# What makes a nanobody suit a copper-binding helical bundle?

The target is a four-helix bundle copper-binding protein from Flavobacteriaceae. Its site is a largely helical surface, rich in glutamates and lysines, that includes a short loop.

Target sequence: MKRKNLIQTLYDCAAHCLNCADKCLTEENLSDMINCIRLDRICASTCIAAANALSVDCPKEDVEKLIAYCEEICSKCGEECAQHENEHCFECAKACKNCAEECSKF

Starting nanobody: QVQLVESGGGLVQAGGSLRLSCAASGSVGKIYVVGWYRQAPGKQREVVATSLSKGRTKYADSVKGRFTISRDNDKNTVDLQMNNLKPEDTADYYCRAVFWYSPDILLAYWGQGTQVTVSS

The two are predicted to dock like this:
């Protein structure tokens, strides 16, 4: 499978984002977590779509705009999560930062 | 092994201004997210202002338009300009910085804090 490292990174990022959004729902300060949850869900959806598209044997131009957007949303999600002290937020921030970096190399 | 040191706190009259500064030293990485947080007595710590990538900033609604965050990546400093201060801004103010070192290493550090008291 071509592009295996980026595909795996995208699926891993999506999993971290979904886990983070789920754990944020159990926080006592839920109102402070709304933006994090929303970005987690958008980022996860985008990363899954990107990974699926990259698993197809296709020219770079068919997916490059999607990967560029994925970099942007991963950057925003990572920065949002990094503002919070919660462990699940910080683990998600790490995954999103790494994913954005890998997307930027595409 | 990063140390964050805040300065610039103190006592000020309502309507006045203060400038807080946070300096990072030690084995600093690449700055990812850095910001100011505050905690009033008996309350939970809250985010006040955050400096994000590409010049982006985020502010708590209660300080928007009055506070300005700025950072200097070469000096590893982040400042908070606080204008039109109100008694409800009275709190301990903390600097928090998140550094990126490598794909698997993201680390957060806190300063010890600086007290801001706004008298009516």
């Amino acid at each position: 499978m071509k592009r295996k490292n980026l595909i795996q990174t995208l699926y891993d990022c999506a999993a971290h984002c979904l886990n983070c959004a789920d754990k944020c729902l159990t926080e006592e300060n839920l109102s402070d977590m709304i933006n994090c949850i929303r970005l987690d869900r958008i980022c996860a959806s985008t990363c899954i779509a990107a990974a699926n598209a990259l698993s197809v044997d296709c020219p770079k131009e068919d997916v490059e705009k999607l990967i560029a957007y994925c970099e942007e949303i991963c950057s925003k999600c990572g920065e949002e999560c990094a503002q919070h002290e919660n462990e699940h937020c910080f683990e998600c921030a790490k995954a999103c930062k790494n994913c954005a970096e890998e997307c930027s190399k595409f | 092994q990063v140390q964050l040191v805040e300065s610039g706190g103190g006592l000020v009259q309502a309507g006045g201004s203060l400038r807080l500064s946070c300096a990072a030293s030690g084995s600093v990485g690449k700055i990812y997210v850095v910001g100011w947080y505050r905690q009033a007595p008996g309350k939970q710590r809250e985010v006040v202002a955050t400096s994000l990538s590409k010049g982006r900033t985020k502010y708590a609604d209660s300080v928007k338009g009055r506070f300005t965050i700025s950072r200097d990546n070469d000096k590893n400093t982040v400042d908070l300009q606080m204008n039109n201060l109100k008694p409800e801004d009275t709190a301990d103010y903390y600097c928090r910085a998140v550094f990126w070192y490598s794909p698997d290493i993201l680390l957060a550090y806190w300063g010890q804090g600086t007290q801001v008291t706004v008298s009516s």

The structures and binding changes described here are a computer model's predictions, not experimental observations. Residues are numbered sequentially along each chain, not by an antibody scheme. Every edit is in the nanobody, and each mutant is built from and compared with the reference, the best design so far.

## 1. Position 53 in CDR2

Is Ser53Asn better, worse or the same as the reference?

Worse, the model predicts. Ser53 hydrogen-bonds to target Glu79 through both its backbone and its side chain. The longer asparagine only rests against that glutamate, which suggests that the bonds need serine's compact geometry.

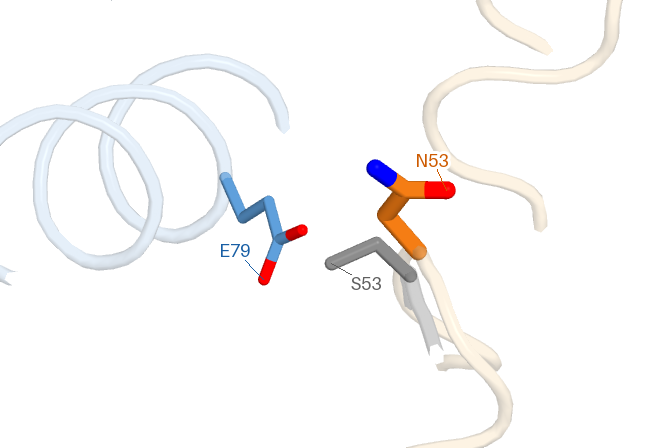
Ser53Asn is shown beside target Glu79, with the old side chain gray, the new one orange and target residues blue. Dashes in these pictures mark polar contacts in a single prediction; the text goes by what most predictions agree on, which may be fewer bonds.

## 2. Position 53 in CDR2

Where does Ser53Thr belong: stronger binder, weaker binder or no change?

A much weaker binder, by prediction. Threonine keeps a hydroxyl, but the model finds no reliable placement for this mutant. The extra methyl group may crowd the approach to target Glu79, though that is conjecture.

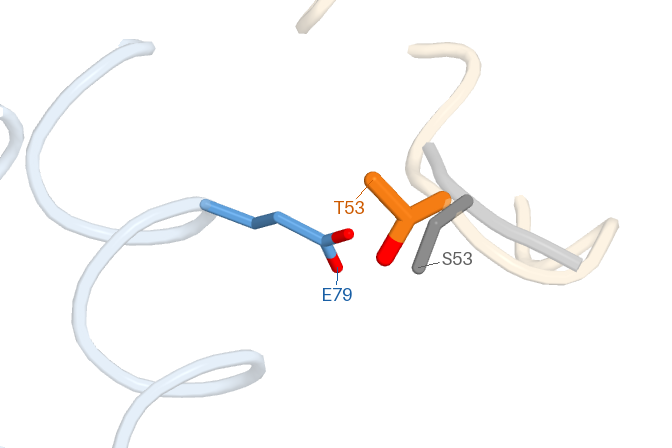
Ser53Thr is shown near target Glu79, with the mutant laid onto the reference pose.

## 3. The CDR3 loop

Should I worry about Asp104Ser + Leu106Met + Leu107Lys + Ala108Arg?

No, binding is predicted to improve, and this becomes the reference. Ala108 only packs against target Phe90. Arginine keeps that contact, adds salt bridges to target Glu85 and Glu87, and hydrogen-bonds to the Glu85 backbone. Met106 retains leucine's contacts with target Phe90, Ala93 and Lys94 and also reaches Lys97, while positions 104 and 107 stay peripheral.

Nanobody Arg96 replaces Arg45 as a partner of target Glu85, and nanobody Thr50 loses its hydrogen bond to target Gln83. Charge pairing plausibly helps, but this mutant isolates no single edit.

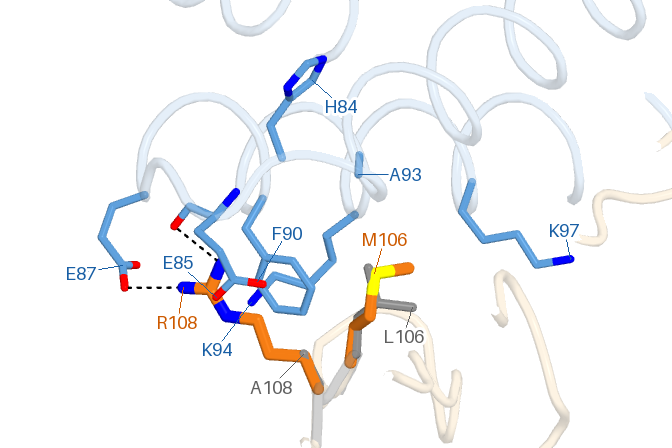
Leu106Met and Ala108Arg are shown with target Glu85, Glu87, Phe90, Ala93, Lys94 and Lys97.

## 4. The CDR3 loop

Does Phe99Leu + Ile105Asp + Lys107Thr + Arg108Pro beat, trail or match the reference?

It trails far behind in predicted binding. Proline still touches target Phe90 but forms none of arginine's bonds to target Glu85 and Glu87. That is the clearest loss, although the other three edits, at positions with little target contact, could alter the loop's shape.

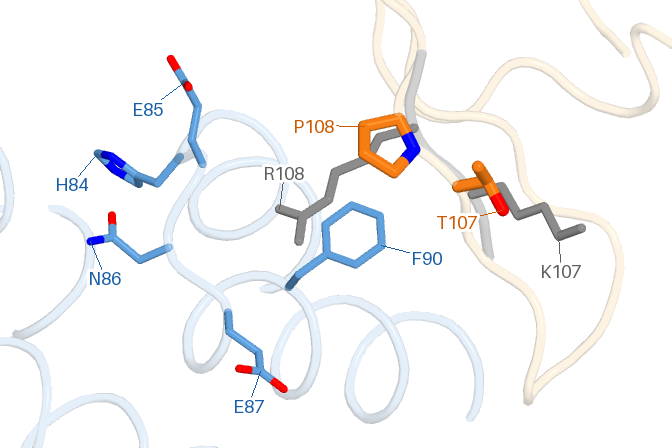
Arg108Pro and Lys107Thr are shown with target Glu85, Glu87 and Phe90.

## 5. Positions 50 and 52 in CDR2

Is Thr50Leu + Leu52Gly a stronger binder, a weaker one or no change?

Stronger, the model predicts, so both edits carry forward. Leu50 packs against target Gln83 as threonine did, while Gly52 gives up most of leucine's contact with target Glu79. The contacts do not explain the gain. Perhaps bulk fits better at 50 than at 52.

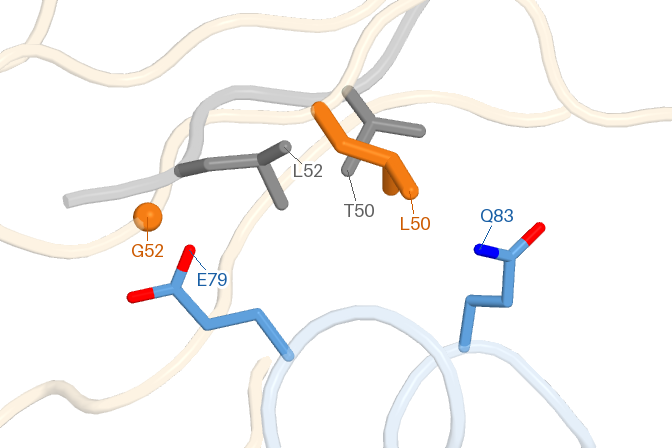
Thr50Leu and Leu52Gly are shown with target Glu79 and Gln83.

## 6. CDR2 and CDR3

Is Leu50Thr + Ser104Asp + Met106Leu + Arg108Ala cause for concern?

Yes, predicted binding falls sharply. All four edits restore starting residues. Ala108 cannot pair with target Glu85 and Glu87, and Thr50 only grazes target Gln83, while contacts at 104 and 106 change little. Nanobody Lys30 also loses its salt bridge to target Glu101, so the cost may be shared.

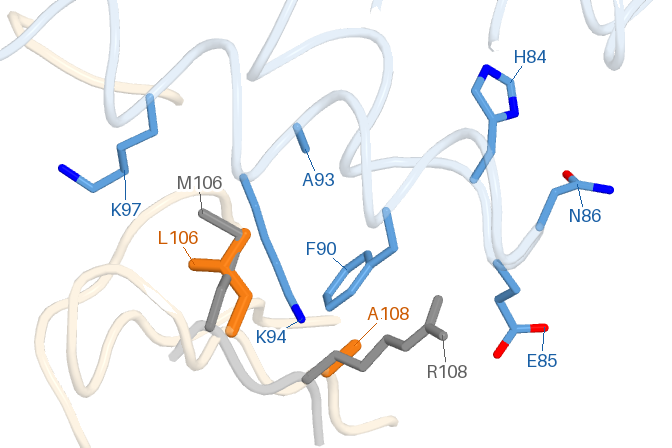
Met106Leu and Arg108Ala are shown with target Glu85, Phe90, Ala93, Lys94 and Lys97.

## 7. Position 108 in CDR3

How does Arg108Thr compare with the reference: better, worse or the same?

Worse, by prediction. Short, neutral threonine loses the bonds to target Glu85 and Glu87 and hardly reaches Phe90. Nanobody Arg96 also loses its salt bridge to target Glu85. This lone edit supports a real contribution from arginine, probably through both reach and charge.

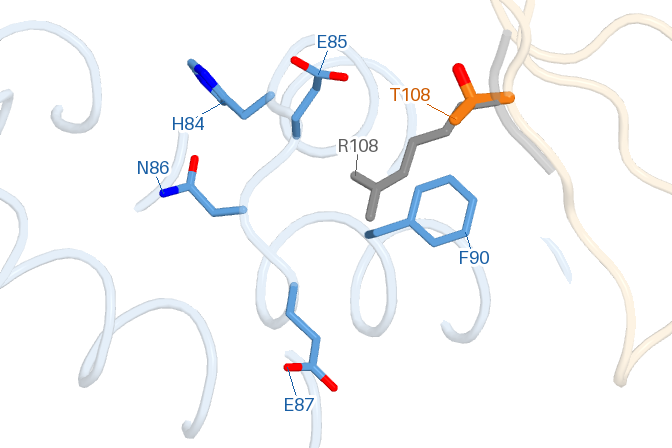
Arg108Thr is shown with target Glu85, Glu87 and Phe90.

## 8. Position 104 in CDR3

Which describes Ser104Asp: stronger, weaker or unchanged?

About unchanged in predicted binding, so serine stays. Either residue only brushes target Lys94, and aspartate forms no salt bridge with it. An opposite charge apparently offers little at the fringe of the interface.

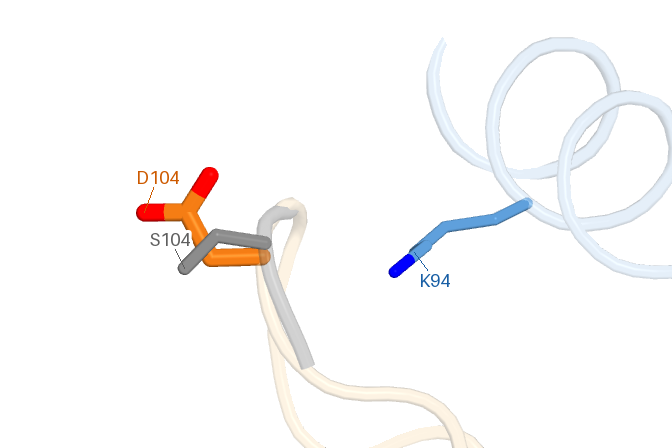
Ser104Asp is shown near target Lys94.

## 9. Position 32 in CDR1

Should I worry about Tyr32Val?

No, it is expected to enhance binding, and it becomes the reference. Tyrosine hydrogen-bonds to the backbone of target Gly78 and Glu79 and packs against them, Ala82 and Lys97. Valine keeps only the Lys97 contact.

Meanwhile nanobody Arg56 gains a hydrogen bond to target Ser75, and nanobody Val98 shifts from target Phe90 to Ala82. Removing the ring may let neighbouring loops settle better, although the contacts alone leave the gain unexplained.

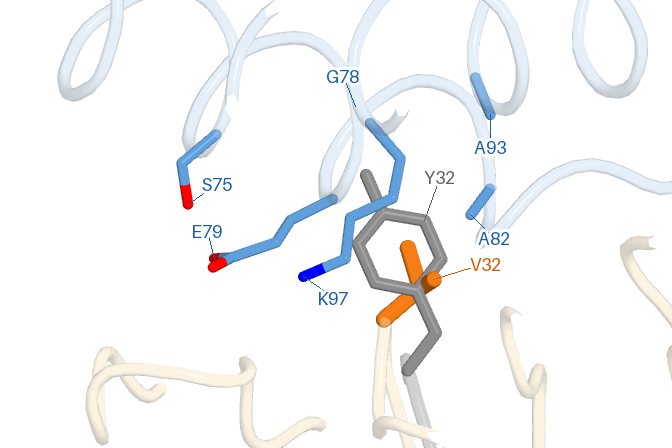
Tyr32Val is shown with target Gly78, Glu79, Ala82 and Lys97.

## 10. Position 98 in CDR3

Is Val98Ala better, worse or the same?

Much worse, the model predicts. Valine packs against target Ala82, whereas alanine makes no lasting contact. Nanobody Lys30, Val32 and Val33 lose contacts too, despite new packing by nanobody Trp100 and Met106. Valine probably fills a small space that helps seat CDR1.

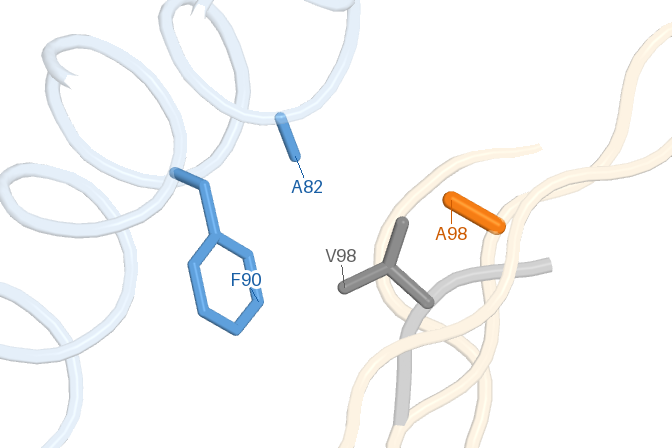
Val98Ala is shown with target Ala82 and Phe90.

## 11. All three CDRs

Where would you place Lys30Thr + Lys54Tyr + Arg96Ser + Ser102Leu: stronger, weaker or unchanged?

Far weaker in predicted binding. Removing the positive charges at 30, 54 and 96 costs salt bridges to target Glu101, Glu71 and Glu85, respectively. Tyr54 still packs against target Ser75, and Leu102 stays marginal. Nanobody Arg45 picks up target Glu85, but that seems too little compensation on so acidic a surface.

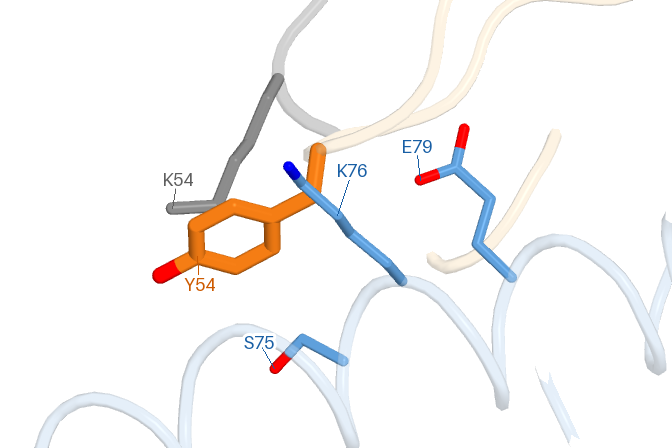
Lys54Tyr is shown with target Ser75, Lys76 and Glu79, with the old binder laid onto the new pose.

## 12. Positions 52 and 58 in CDR2

Is Gly52Tyr + Lys58Tyr anything to worry about?

Yes, predicted binding is far worse, and the model cannot place the nanobody with confidence. In the reference, Lys58 forms a salt bridge with target Glu80 and a hydrogen bond with Gln83, while Gly52 skims target Glu79. Lost charge or crowding by the rings could be responsible.

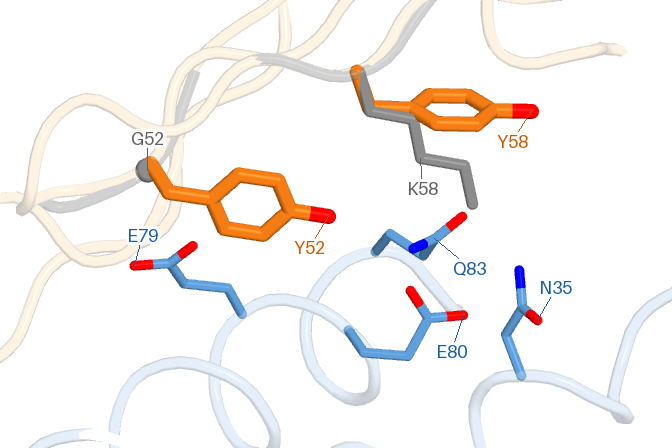
Gly52Tyr and Lys58Tyr are shown near target Glu79, Glu80 and Gln83, with the mutant laid onto the reference pose.

## 13. Position 56 in CDR2

Does Arg56Trp beat, trail or match the reference?

It trails, according to the model. Arginine bridges target Glu72 and Glu79, hydrogen-bonds to Ser75 and lies against Lys76. Tryptophan only packs against target Glu79, and an uncharged ring seems a poor substitute for that polar network.

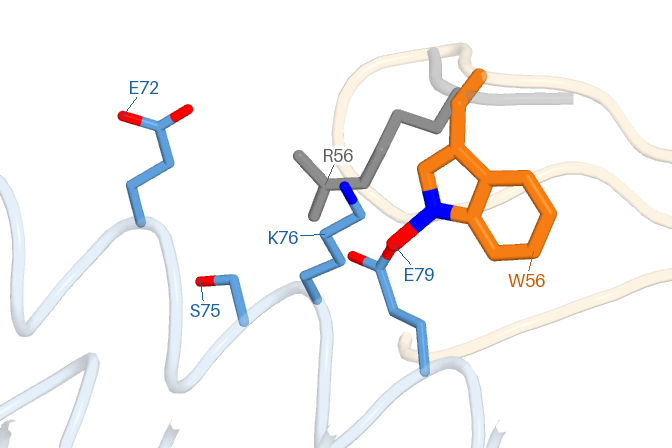
Arg56Trp is shown with target Glu72, Ser75, Lys76 and Glu79.

## 14. CDR1 and CDR2

Is Lys30Gly + Leu50Glu a stronger binder, a weaker one or no change?

Much weaker, by prediction. Gly30 loses the salt bridge to target Glu101. Glu50 still packs against target Gln83 but brings negative charge toward an acidic face, and nanobody Trp110 loses contact with target Glu85. Either edit could account for the drop.

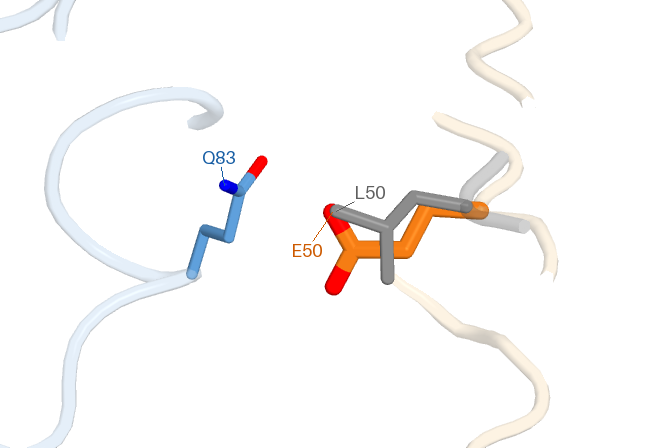
Leu50Glu is shown beside target Gln83.

## 15. Position 108 in CDR3

Should Arg108His concern me?

Yes, binding is predicted to worsen greatly. Histidine packs against target Glu85 but loses both salt bridges, the backbone hydrogen bond and the contact with target Phe90. Nanobody Tyr37 also loses its hydrogen bond to target Gln83. Like threonine, histidine is shorter than arginine and mostly uncharged, which probably explains the decline.

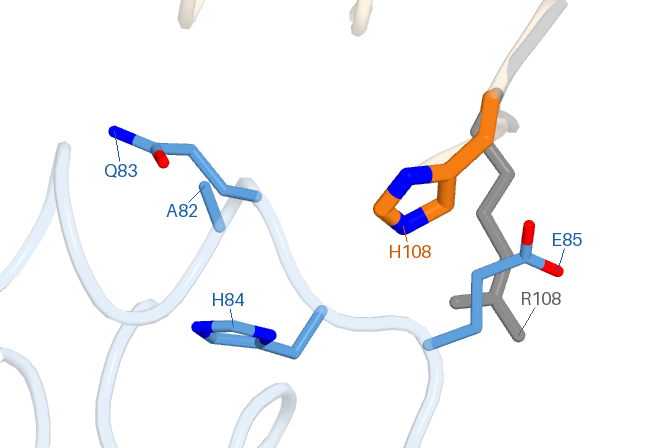
Arg108His is shown with target Gln83, His84 and Glu85, with the old binder laid onto the new pose.

## 16. CDR2 and CDR3

Is Gly52Pro + Arg96Trp + Ser102Arg + Pro103Leu better, worse or the same?

Far worse in the model. Trp96 packs along target Gln83, His84 and Glu85 but gives up arginine's salt bridge to Glu85 and its hydrogen bond to the target Ala82 backbone. Leu103 loses a backbone hydrogen bond to target Asn98, Arg102 finds no steady partner, and Pro52 touches target Gln83. The added packing apparently cannot offset the lost polar bonds.

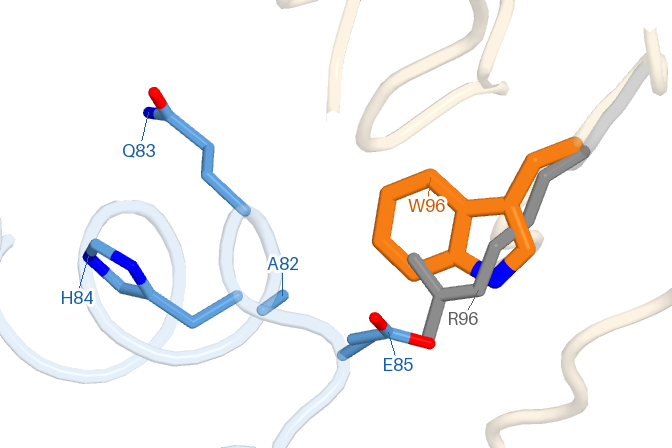
Arg96Trp is shown with target Ala82, Gln83, His84 and Glu85, with the old binder laid onto the new pose.

## 17. CDR1 and CDR3

Which fits Val32Ile + Ser102Val: stronger, weaker or unchanged?

Weaker, the model predicts. Ile32 keeps valine's contact with target Lys97, while Val102 loses serine's light touch on target Asn98. The larger changes are indirect: nanobody Trp100 and Pro103 lose hydrogen bonds to target Asn98, and nanobody Arg56 loses its bridge to target Glu72. Either edit might shift the loops.

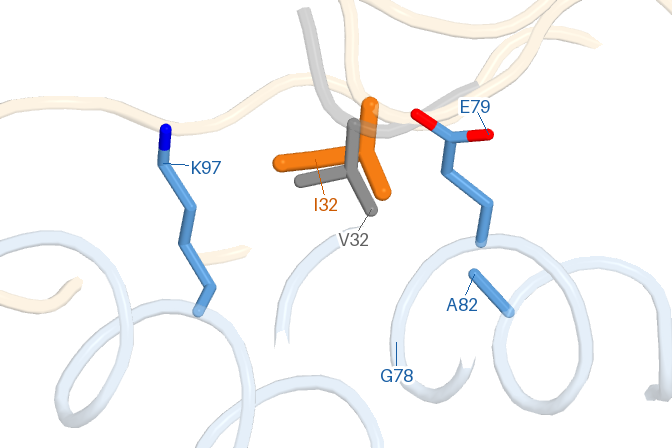
Val32Ile is shown with target Gly78, Glu79, Ala82 and Lys97.

## 18. Positions 52 and 53 in CDR2

Should I worry about Gly52Ile + Ser53Pro?

Yes, predicted binding worsens. Ile52 gains packing against target Glu79, but proline has neither a hydroxyl nor a backbone NH to reproduce serine's hydrogen bonds there. Nanobody Lys54 and Arg56 lose salt bridges to target Glu71 and Glu72, suggesting that CDR2 sits differently.

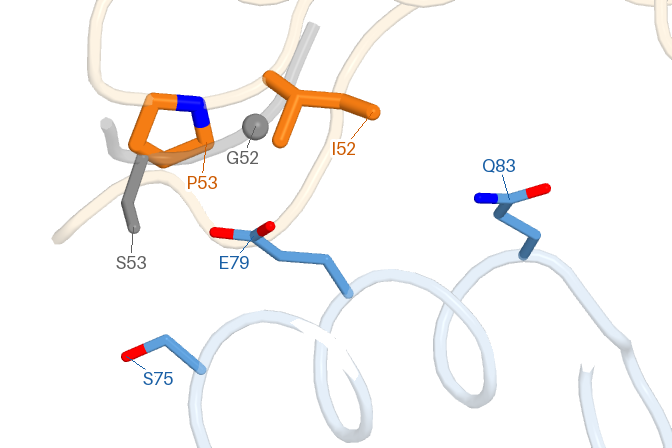
Ser53Pro and Gly52Ile are shown with target Ser75, Glu79 and Gln83.

## 19. CDR2 and CDR3

How does Arg56Lys + Arg96Gln + Val98Leu + Ser104Asp compare: better, worse or the same?

Worse, by prediction. Lys56 keeps the charge but loses arginine's network, only grazing target Lys76. Gln96 makes no lasting contact, and nanobody Arg108 loses its bonds to target Glu85 and Glu87. Leu98 adds packing against target Phe90, and Asp104 stays peripheral. The disrupted salt bridges are the likeliest cause.

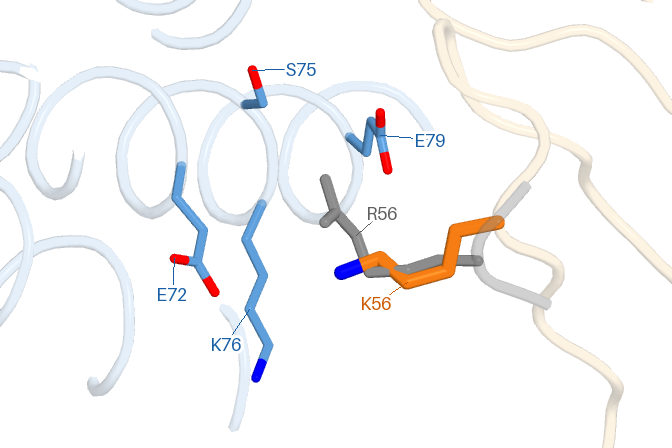
Arg56Lys is shown with target Glu72, Ser75, Lys76 and Glu79.

## Which design comes out best?

Mutant 9 does, with a confidently modelled interface and far better predicted binding than the start. It carries Tyr32Val + Thr50Leu + Leu52Gly + Asp104Ser + Leu106Met + Leu107Lys + Ala108Arg.

Final nanobody: QVQLVESGGGLVQAGGSLRLSCAASGSVGKIVVVGWYRQAPGKQREVVALSGSKGRTKYADSVKGRFTISRDNDKNTVDLQMNNLKPEDTADYYCRAVFWYSPSIMKRYWGQGTQVTVSS

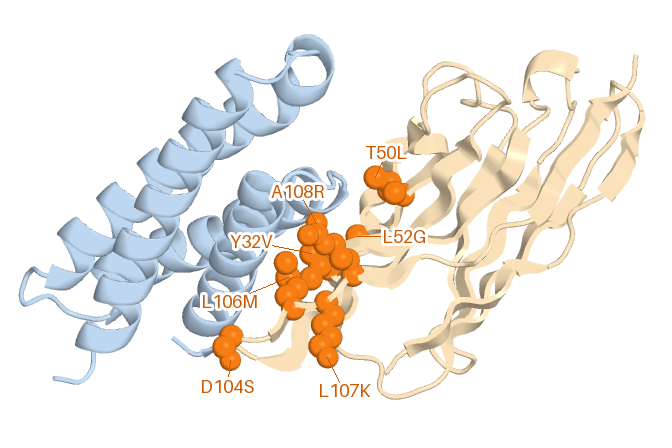
The final complex shows the target in pale blue and the nanobody in pale orange, with side chains that differ from the start as orange spheres.

## What does this target want from a binder?

The predictions favor long, positive side chains facing its glutamates. Single edits support nanobody Arg108, against target Glu85 and Glu87, and Arg56, against target Glu72 and Glu79. Nanobody Lys30, Lys54, Lys58 and Arg96 also form salt bridges, though they are changed only alongside other edits.

Between these charges, the predictions favor a close fit: serine at 53 to hydrogen-bond with target Glu79, valine at 98 against target Ala82, and valine rather than tyrosine at 32. Leu50 with Gly52 works as a pair. Nanobody Met106 covers the patch around target Phe90, and nanobody Trp100 and Pro103 hold target Asn98, while position 104 accepts serine or aspartate.

The predictions argue against replacing Ser53, shrinking Val98 or trading the interface's positive charges for neutral residues, even aromatic ones that add packing.